# Editing an antibody against a Plasmodium RESA N-terminal domain-containing protein

The target was a Plasmodium RESA N-terminal domain-containing protein from a viral metagenome, possibly a single domain of it.

Target (residues written without a prefix): MFSTKPTPVGEFNKEYFLFLKFIKIHLDDANFKSFYRKNKMMKETNPKFFIRTWYNRIGSKYHTQVMQRDVSFFMNKNYEDDVSDSGESNMLLKYINKFKESYDTLDQGIKDEFVNFIMSLTDKSFVYYK

Starting antibody Fv (heavy chain H: and light chain L:, each numbered sequentially): VH: EVQLVESGGGLVQPGGSLRLSCAASGFTISSFQMNWVRQAPGKGLEWVSYISGGLGHTYYADSVKGRFTISRDNAKNSLYLQMNSLRAEDTAVYYCARASFLRDRGNYAILLEYWGQGTLVTVSS VL: DIVMTQSPLSLPVTPGEPASISCRSSQSLSFSDDGDDLDWYLQKPGQSPQLLIYLDSLRASGVPDRFSGSGSGTDFTLKISRVEAEDVGVYYCMQDLFWYTFGQGTRLEIK

Structure prediction before any mutation:
Amino acid sequence: MFSTKPTPVGEFNKEYFLFLKFIKIHLDDANFKSFYRKNKMMKETNPKFFIRTWYNRIGSKYHTQVMQRDVSFFMNKNYEDDVSDSGESNMLLKYINKFKESYDTLDQGIKDEFVNFIMSLTDKSFVYYK
Amino acid sequence: EVQLVESGGGLVQPGGSLRLSCAASGFTISSFQMNWVRQAPGKGLEWVSYISGGLGHTYYADSVKGRFTISRDNAKNSLYLQMNSLRAEDTAVYYCARASFLRDRGNYAILLEYWGQGTLVTVSS
Amino acid sequence: DIVMTQSPLSLPVTPGEPASISCRSSQSLSFSDDGDDLDWYLQKPGQSPQLLIYLDSLRASGVPDRFSGSGSGTDFTLKISRVEAEDVGVYYCMQDLFWYTFGQGTRLEIK
């Protein structure tokens, strides 16, 4: 919060952590606290990690689809093959997969907010590396 | 108008069981996290349990884990708390409360915004 | 479990005077950079609790601006700039970072 002025990396990280809170609210489990602490430490030691990883895994591959509100690639089993280098980011995918398993039972407002986060993060990462 | 009305409280002996109900109106119960919060006479508030919106995942305070079960019936738009193996320290007014989630000023908030009137459970021999 | 500790537990106040209530958590309540997961509730005599403050400093709808929240990390404060008779009741802080934990409550009374 107390950045002296906005930066593209800072704005991405703010949105990314808000997305983590969205996931926490809907998929809360005992392992989230450890996941949060790992992400916070990574932000402090390597603040470009998240925007770079998001661009490499999503933004560079799916920006056009995502800007049309098409996030079906997350629902496809083949997406996991597209992010083969997702070791430490594997936990986020685990939570996203839990969200996907319940997707059909969730309120439309929650689904729309998920898509809005994906669009925002994807566009921020794409614009930054374009 | 959002309304929550608890019922099912009463006098029960230690070791007994009781089932509380919370009738919801003005919203679809399965779309929101629903909570039970209790208050022993003359004491403070203690969170007891919640069931998540959508998925219906359940969580419990350590003091009730294994003895209480939260559930909902979406057709009746109602929340329940099954209380087994009751103890004197379970004596309290039990409130149901709906959590609202709000994005404000670039952050996400959890608001226990709507509460029922409470129902009294007395565990006494 | 996150433990929430309030002080004072009893707070007699003269009408028109300020009041201040402290809340301390056993763990940091910071999740994001824009506010901590600390809320304040008021339970007026004979009533159910009502939300006053969320995200440590944001007032809920209809809450007068004489109520303000501040703090960060583990230390939080609720201030009432000028206490009115209608402010009588028990004030609770609550963390919502991991499940929910209430403080013990602070009873505000007119002396």

Every structure and binding outcome here was a computed prediction, with no laboratory measurement behind it.

1. The first mutant combined L:Ser32Pro and L:Asp33Gly in CDR-L1 and was predicted to weaken binding. L:Ser32 had made no steady contact, and the proline settled against the target's Phe17 and Tyr36. However, L:Asp33 had formed a salt bridge with Lys43, whereas the glycine only grazed Lys14 and Leu18. The bridge from L:Asp34 to Lys14 also disappeared, as did the packing of L:Phe31 against Leu20 and H:Tyr108 against Ile25. These losses probably outweighed the new contacts, though neither edit could be blamed alone. The starting design remained the parent sequence.

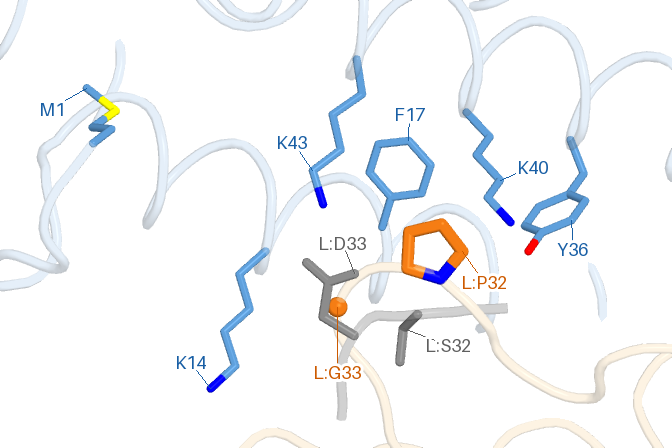
L:Ser32Pro and L:Asp33Gly near Lys14, Phe17, Tyr36 and Lys43, with old side chains in gray, new ones in orange and target residues in blue. Dashes in these pictures mark polar contacts in a single prediction; the text follows the consensus of the predictions, so the two can differ.

2. Pairing H:Arg103Leu in CDR-H3 with L:Asp34Ala in CDR-L1 left predicted binding about the same. The arginine had formed a salt bridge with Glu15 and rested against Phe117, while the leucine lay against Leu18 instead. The alanine gave up the aspartate's bridge to Lys14 and found no steady partner. Either those bridges were worth little, as is common for charge pairs exposed to water, or the new hydrophobic contact made up for them. Neither edit was kept.

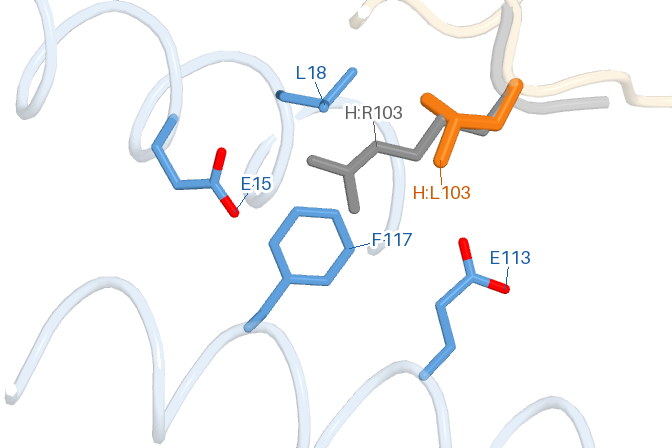
H:Arg103Leu with the target's Glu15, Leu18, Glu113 and Phe117.

3. Together, L:Phe31Tyr in CDR-L1 and L:Phe98Asp in CDR-L3 were predicted to weaken binding. In the parent sequence, L:Phe31 nestled among the helical residues Leu20, Lys21, Phe32 and Tyr36, its backbone hydrogen bonding to Tyr36, while L:Phe98 lay against Lys33. The mutant could not be placed reliably on the target, so its contacts were unknown. Both edits made a greasy side chain more polar, which may have suited these spots poorly, but their effects could not be separated. Both were dropped.

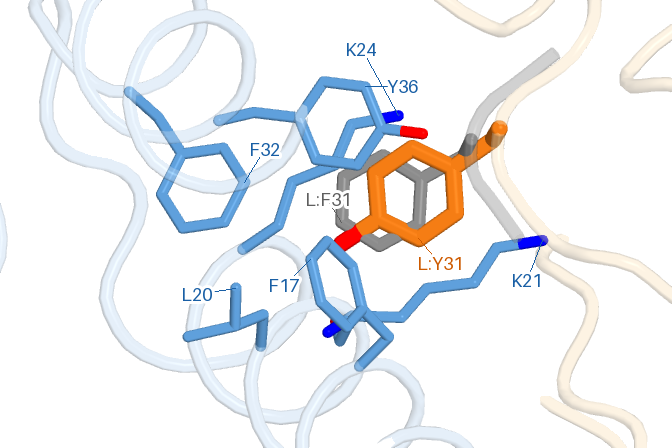
L:Phe31Tyr among the target's Phe17, Leu20, Lys21, Phe32 and Tyr36.

4. H:Arg103Glu was predicted to weaken binding sharply. No trustworthy arrangement of the complex emerged, so any explanation rested on the arginine's old surroundings. It had paired with the target's Glu15, and Glu113 was also nearby. A glutamate would bring negative charge to an already acidic patch. Repulsion would explain why this edit was so costly when the mutant with a neutral leucine there had held level. The arginine stayed.

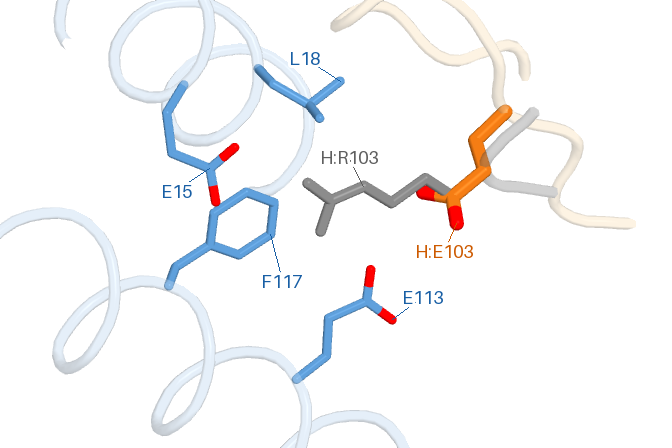
H:Arg103Glu laid onto the parent's pose, near Glu15, Leu18, Glu113 and Phe117.

5. Weaker binding was the prediction for L:Phe31His. The model again could not settle on how the antibody sat. Histidine keeps a flat ring, but it is smaller and more polar than phenylalanine, and it was probably a poorer match for the largely nonpolar surface formed by Leu20, Phe32, Tyr36 and the carbon chain of Lys21. The parent sequence was unchanged.

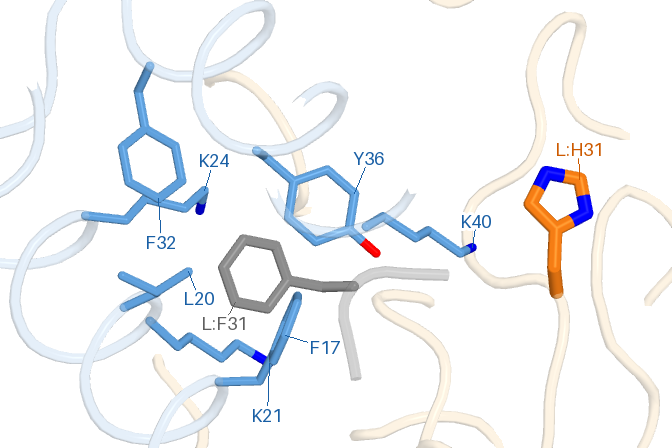
L:Phe31His laid onto the parent's pose, among Leu20, Lys21, Phe32 and Tyr36.

6. The CDR-H2 edits H:Leu55Tyr and H:Tyr59His were jointly predicted to strengthen binding. The leucine had touched only Ser102. The larger tyrosine spread across Leu27, Lys98, Phe99, Ser102 and Leu106 and hydrogen bonded to the backbone of Lys98 and Phe99. Meanwhile, H:His59 stayed against the loop residue Asp28, bonding to its side chain where the old tyrosine had bonded to its backbone. A hydrogen bond from the backbone of L:Asp96 to Lys24 was lost. Fuller coverage of a partly hydrophobic patch was a plausible source of the gain, but the credit belonged to the pair. This mutant became the parent sequence.

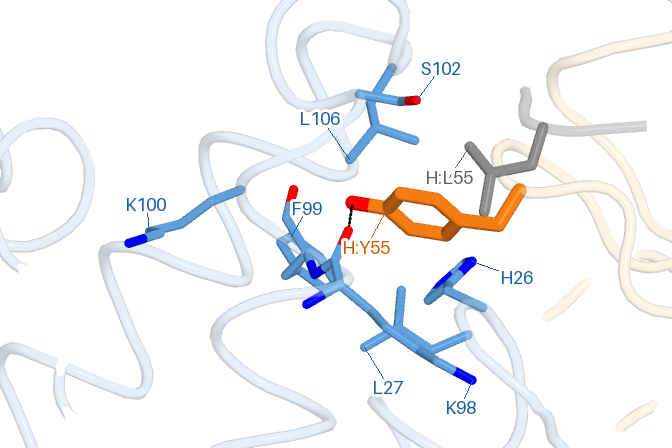
H:Leu55Tyr with the target's Leu27, Lys98, Phe99, Ser102 and Leu106.

7. H:Ser31Lys, in CDR-H1, was predicted to strengthen binding. The short serine had no steady partner, but the lysine reached Asp107 in a target loop, lying against it and forming a salt bridge. Length and positive charge together seemed to recruit this acid. Elsewhere, the backbone of L:Ser30 gained a hydrogen bond to Lys40 and L:Phe31 met Phe17, while H:Tyr50 stopped packing against Asp28 and H:Phe101 against His26. The lysine joined the parent sequence.

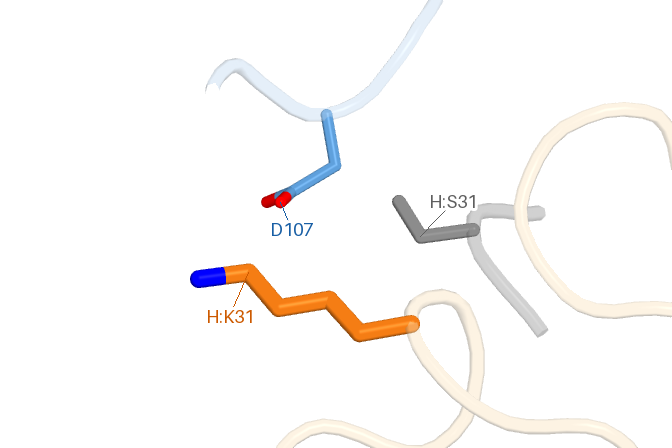
H:Ser31Lys beside the target's Asp107.

8. With H:Gly54Tyr in CDR-H2, the model predicted stronger binding. Glycine, lacking a side chain, had made no lasting contact. The tyrosine lay across Thr105, Leu106 and Ile110 and hydrogen bonded to Asp107. A nonpolar ring with a polar tip appeared well suited to a hydrophobic surface bordered by an acid. Other contacts shifted too: H:Tyr50 regained its packing against Asp28, H:Arg103 left Glu15 and Leu18 for a salt bridge with Glu113, and L:Phe31 lost Phe17. The edit was carried forward into the parent sequence.

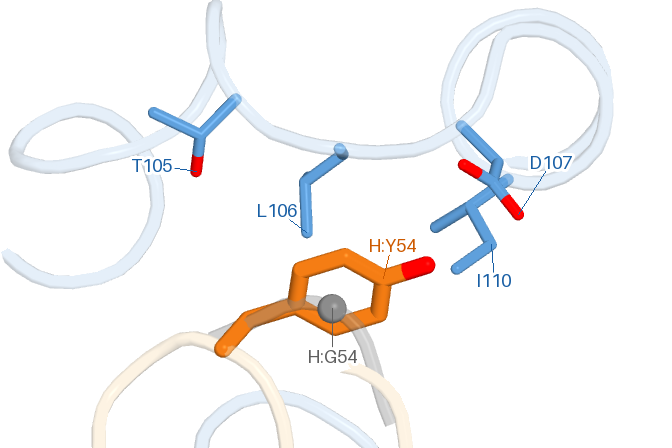
H:Gly54Tyr with the target's Thr105, Leu106, Asp107 and Ile110.

9. On its own, L:Ser32Pro was predicted to weaken binding greatly. The serine had only brushed Phe17, so its contacts did not explain the loss, and the mutant yielded no dependable pose. Proline restricts the backbone and removes an amide hydrogen, which may have distorted the loop carrying L:Phe31 and L:Asp33. The first mutant had suffered less with the same proline, but it had a flexible glycine next door and a different parent. The serine was retained.

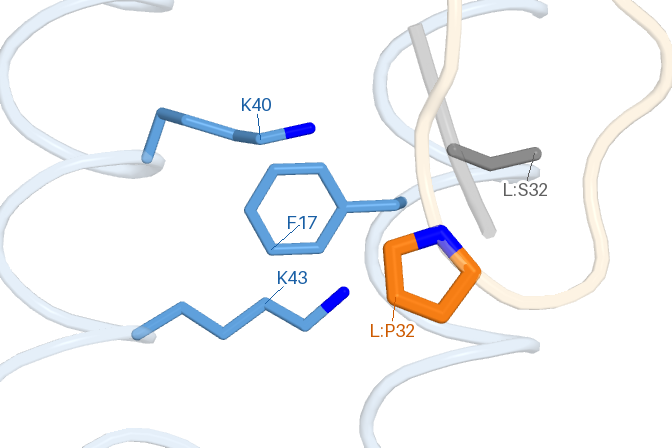
L:Ser32Pro laid onto the parent's pose, near Phe17, Lys40 and Lys43.

10. L:Phe31Tyr, this time without a second edit, was predicted to weaken binding. The tyrosine hydrogen bonded to the backbone of Phe17 and Lys21 and packed against those residues and Tyr36. But it lost the phenylalanine's contacts with Leu20 and Phe32 and the backbone bond to Tyr36, and H:Ile110 came away from Ile25. Accommodating the hydroxyl apparently drew the ring out of its hydrophobic seat. As with histidine, a more polar ring fared worse, and the phenylalanine stayed.

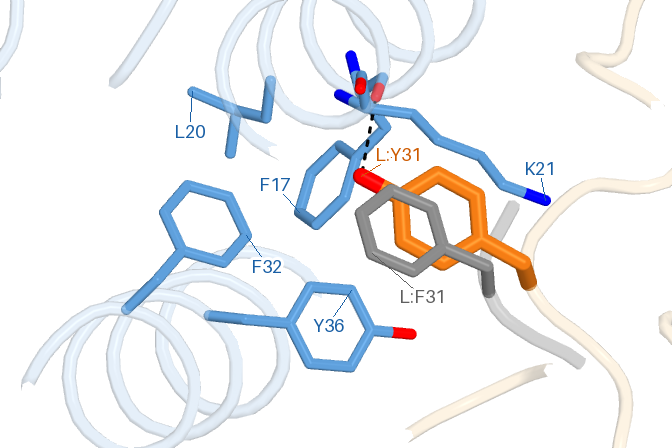
L:Phe31Tyr with the target's Phe17, Leu20, Lys21, Phe32 and Tyr36.

11. A mutant carrying H:Tyr55Trp and the reversion H:His59Tyr was predicted to weaken binding. Tryptophan kept the tyrosine's contacts with His26, Leu27, Phe99 and Ser102 and added Leu106, but traded the hydrogen bond to the Phe99 backbone for one to Ser102. H:Tyr59 extended along Asp28, Asp29 and Ala30 and bonded to their backbone, losing the histidine's bond to the Asp28 side chain. The backbone of L:Leu97 gained a bond to Lys24, but H:His57 no longer packed against Leu27, Asp28 or Asp29. The bulkier rings may have crowded that histidine out, though neither was tested alone. Both edits were discarded.

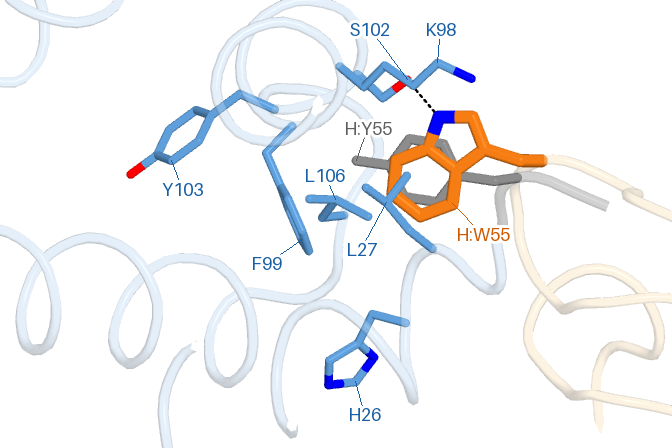
H:Tyr55Trp with the target's His26, Leu27, Phe99, Ser102 and Leu106.

12. The prediction for L:Phe98Tyr in CDR-L3 was that it would weaken binding. The phenylalanine in the current parent sequence lay against both Lys33 and Tyr36, while the tyrosine kept only Lys33 and made no hydrogen bond with its hydroxyl. H:Phe101 gained His26 and L:Leu97 bonded to Lys24, but H:His57 slipped off Asp28 and Asp29, and H:Ile110 off Ile25. The added polar group seemed to shift the fit without earning anything itself. It was not adopted.

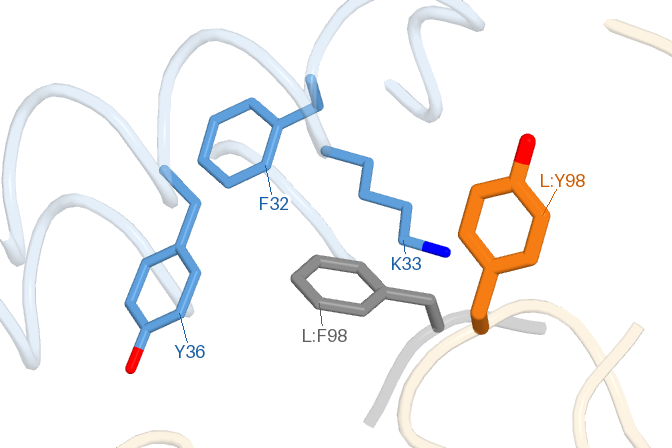
L:Phe98Tyr near the target's Phe32, Lys33 and Tyr36.

13. L:Phe98Leu was predicted to weaken binding substantially. Leucine also held Lys33 and lost Tyr36. Although L:Leu97 picked up Tyr36 and L:Phe31 touched Phe17, H:Ile110 parted from Ile25 and L:Ser30 lost its backbone bond to Lys40. Being hydrophobic was apparently not enough here, and a flat, nonpolar ring seemed the best fit between Lys33 and Tyr36. The contacts did not fully explain why leucine fared so much worse than tyrosine. The parent sequence stood.

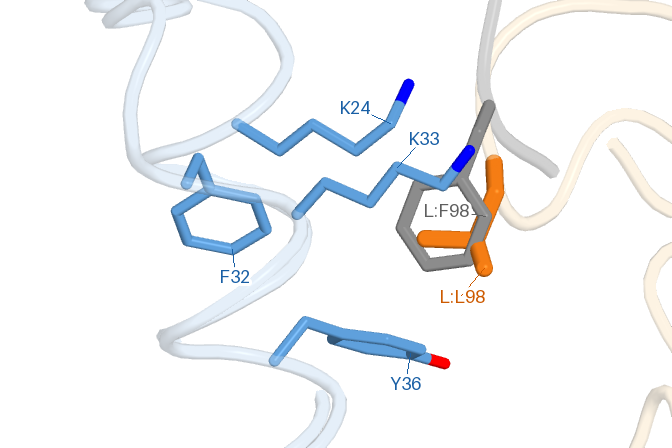
L:Phe98Leu near the target's Lys24, Phe32, Lys33 and Tyr36.

14. A large drop in predicted binding strength followed H:Lys31His. The histidine rested against Leu106 and gave up the lysine's salt bridge to Asp107. H:Tyr54 lost its hydrogen bond to that same acid, H:His59 stopped packing against Asp28, and H:Asn107 lost a bond to Lys21. Shorter and mostly uncharged at neutral pH, histidine probably could not hold Asp107, and the disturbance seemed to spread. The lysine was kept.

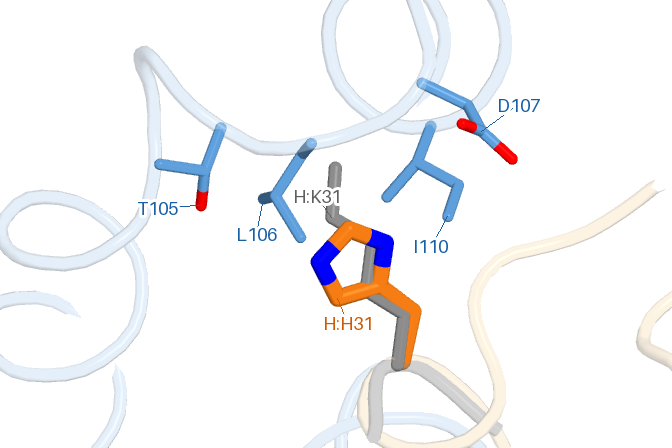
H:Lys31His near Thr105, Leu106, Asp107 and Ile110, with the old binder laid onto the new pose.

15. H:Gly53Asn, in CDR-H2, made no appreciable difference to predicted binding. The glycine had just skimmed His26, and the asparagine hydrogen bonded to it. L:Phe31 added contacts with Phe17 and Lys24, and the backbone of L:Asp96 bonded to Lys24, but H:His57 lost its bond to the Leu27 backbone. The gains and the loss may simply have cancelled. The edit was not carried forward.

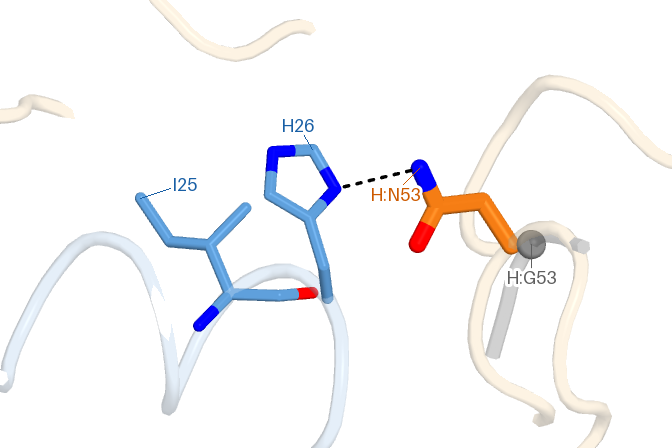
H:Gly53Asn beside the target's Ile25 and His26.

16. H:His57Asn in CDR-H2, combined with L:Ser32Pro, was predicted to weaken binding severely. The histidine had bonded to the Leu27 backbone and lain along Leu27, Asp28 and Asp29, while the serine had only brushed Phe17. No reliable pose was found for the mutant. Asparagine might have covered less of that stretch, but the proline alone had already caused a large loss, so the heavy-chain edit could not be judged. Neither was kept.

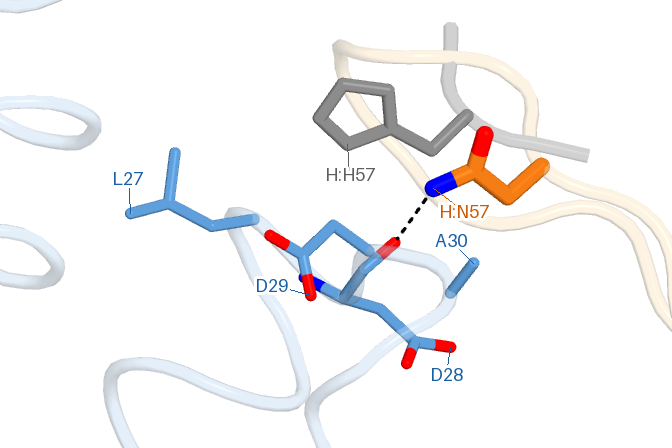
H:His57Asn with the target's Leu27, Asp28, Asp29 and Ala30.

The best design overall was the eighth mutant, carrying H:Ser31Lys, H:Gly54Tyr, H:Leu55Tyr and H:Tyr59His. It was predicted to bind far more strongly than the starting antibody, with moderate confidence in the modelled interface.

Final sequence: VH: EVQLVESGGGLVQPGGSLRLSCAASGFTISKFQMNWVRQAPGKGLEWVSYISGYYGHTHYADSVKGRFTISRDNAKNSLYLQMNSLRAEDTAVYYCARASFLRDRGNYAILLEYWGQGTLVTVSS VL: DIVMTQSPLSLPVTPGEPASISCRSSQSLSFSDDGDDLDWYLQKPGQSPQLLIYLDSLRASGVPDRFSGSGSGTDFTLKISRVEAEDVGVYYCMQDLFWYTFGQGTRLEIK

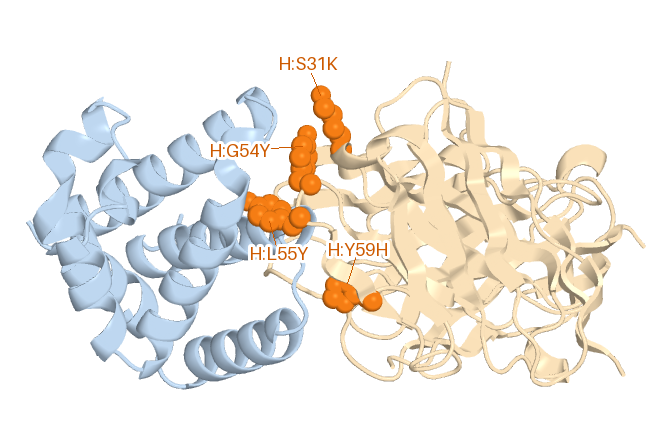
The whole final complex, with the target in pale blue, the binder in pale orange and the side chains that differ from the start as orange spheres.

For this target, the predictions favored building out CDR-H1 and CDR-H2. They preferred a long, positive side chain at H:31 to reach Asp107, and a tyrosine at H:54 to cover Thr105, Leu106 and Ile110 while bonding to that acid. H:Tyr55 against Leu27 and Phe99 and H:His59 at Asp28 were favored as a pair, with H:Tyr50 and H:His57 also engaging Asp28.

On the helices, the preferred residues were plain phenylalanines at L:31 and L:98, both against Tyr36. H:Tyr108 spanned Leu18, Lys21, Phe22, Ile25, Glu113 and Phe117, H:Phe101 and H:Ile110 covered Ile25, and L:Asp33, L:Asp34 and L:Asp37 paired with target lysines, though none of these was edited alone. The predictions argued against polar rings at L:31, tyrosine or leucine at L:98, proline at L:32, an acid at H:103 and histidine at H:31. New contacts tended not to pay when they displaced ones that already fitted.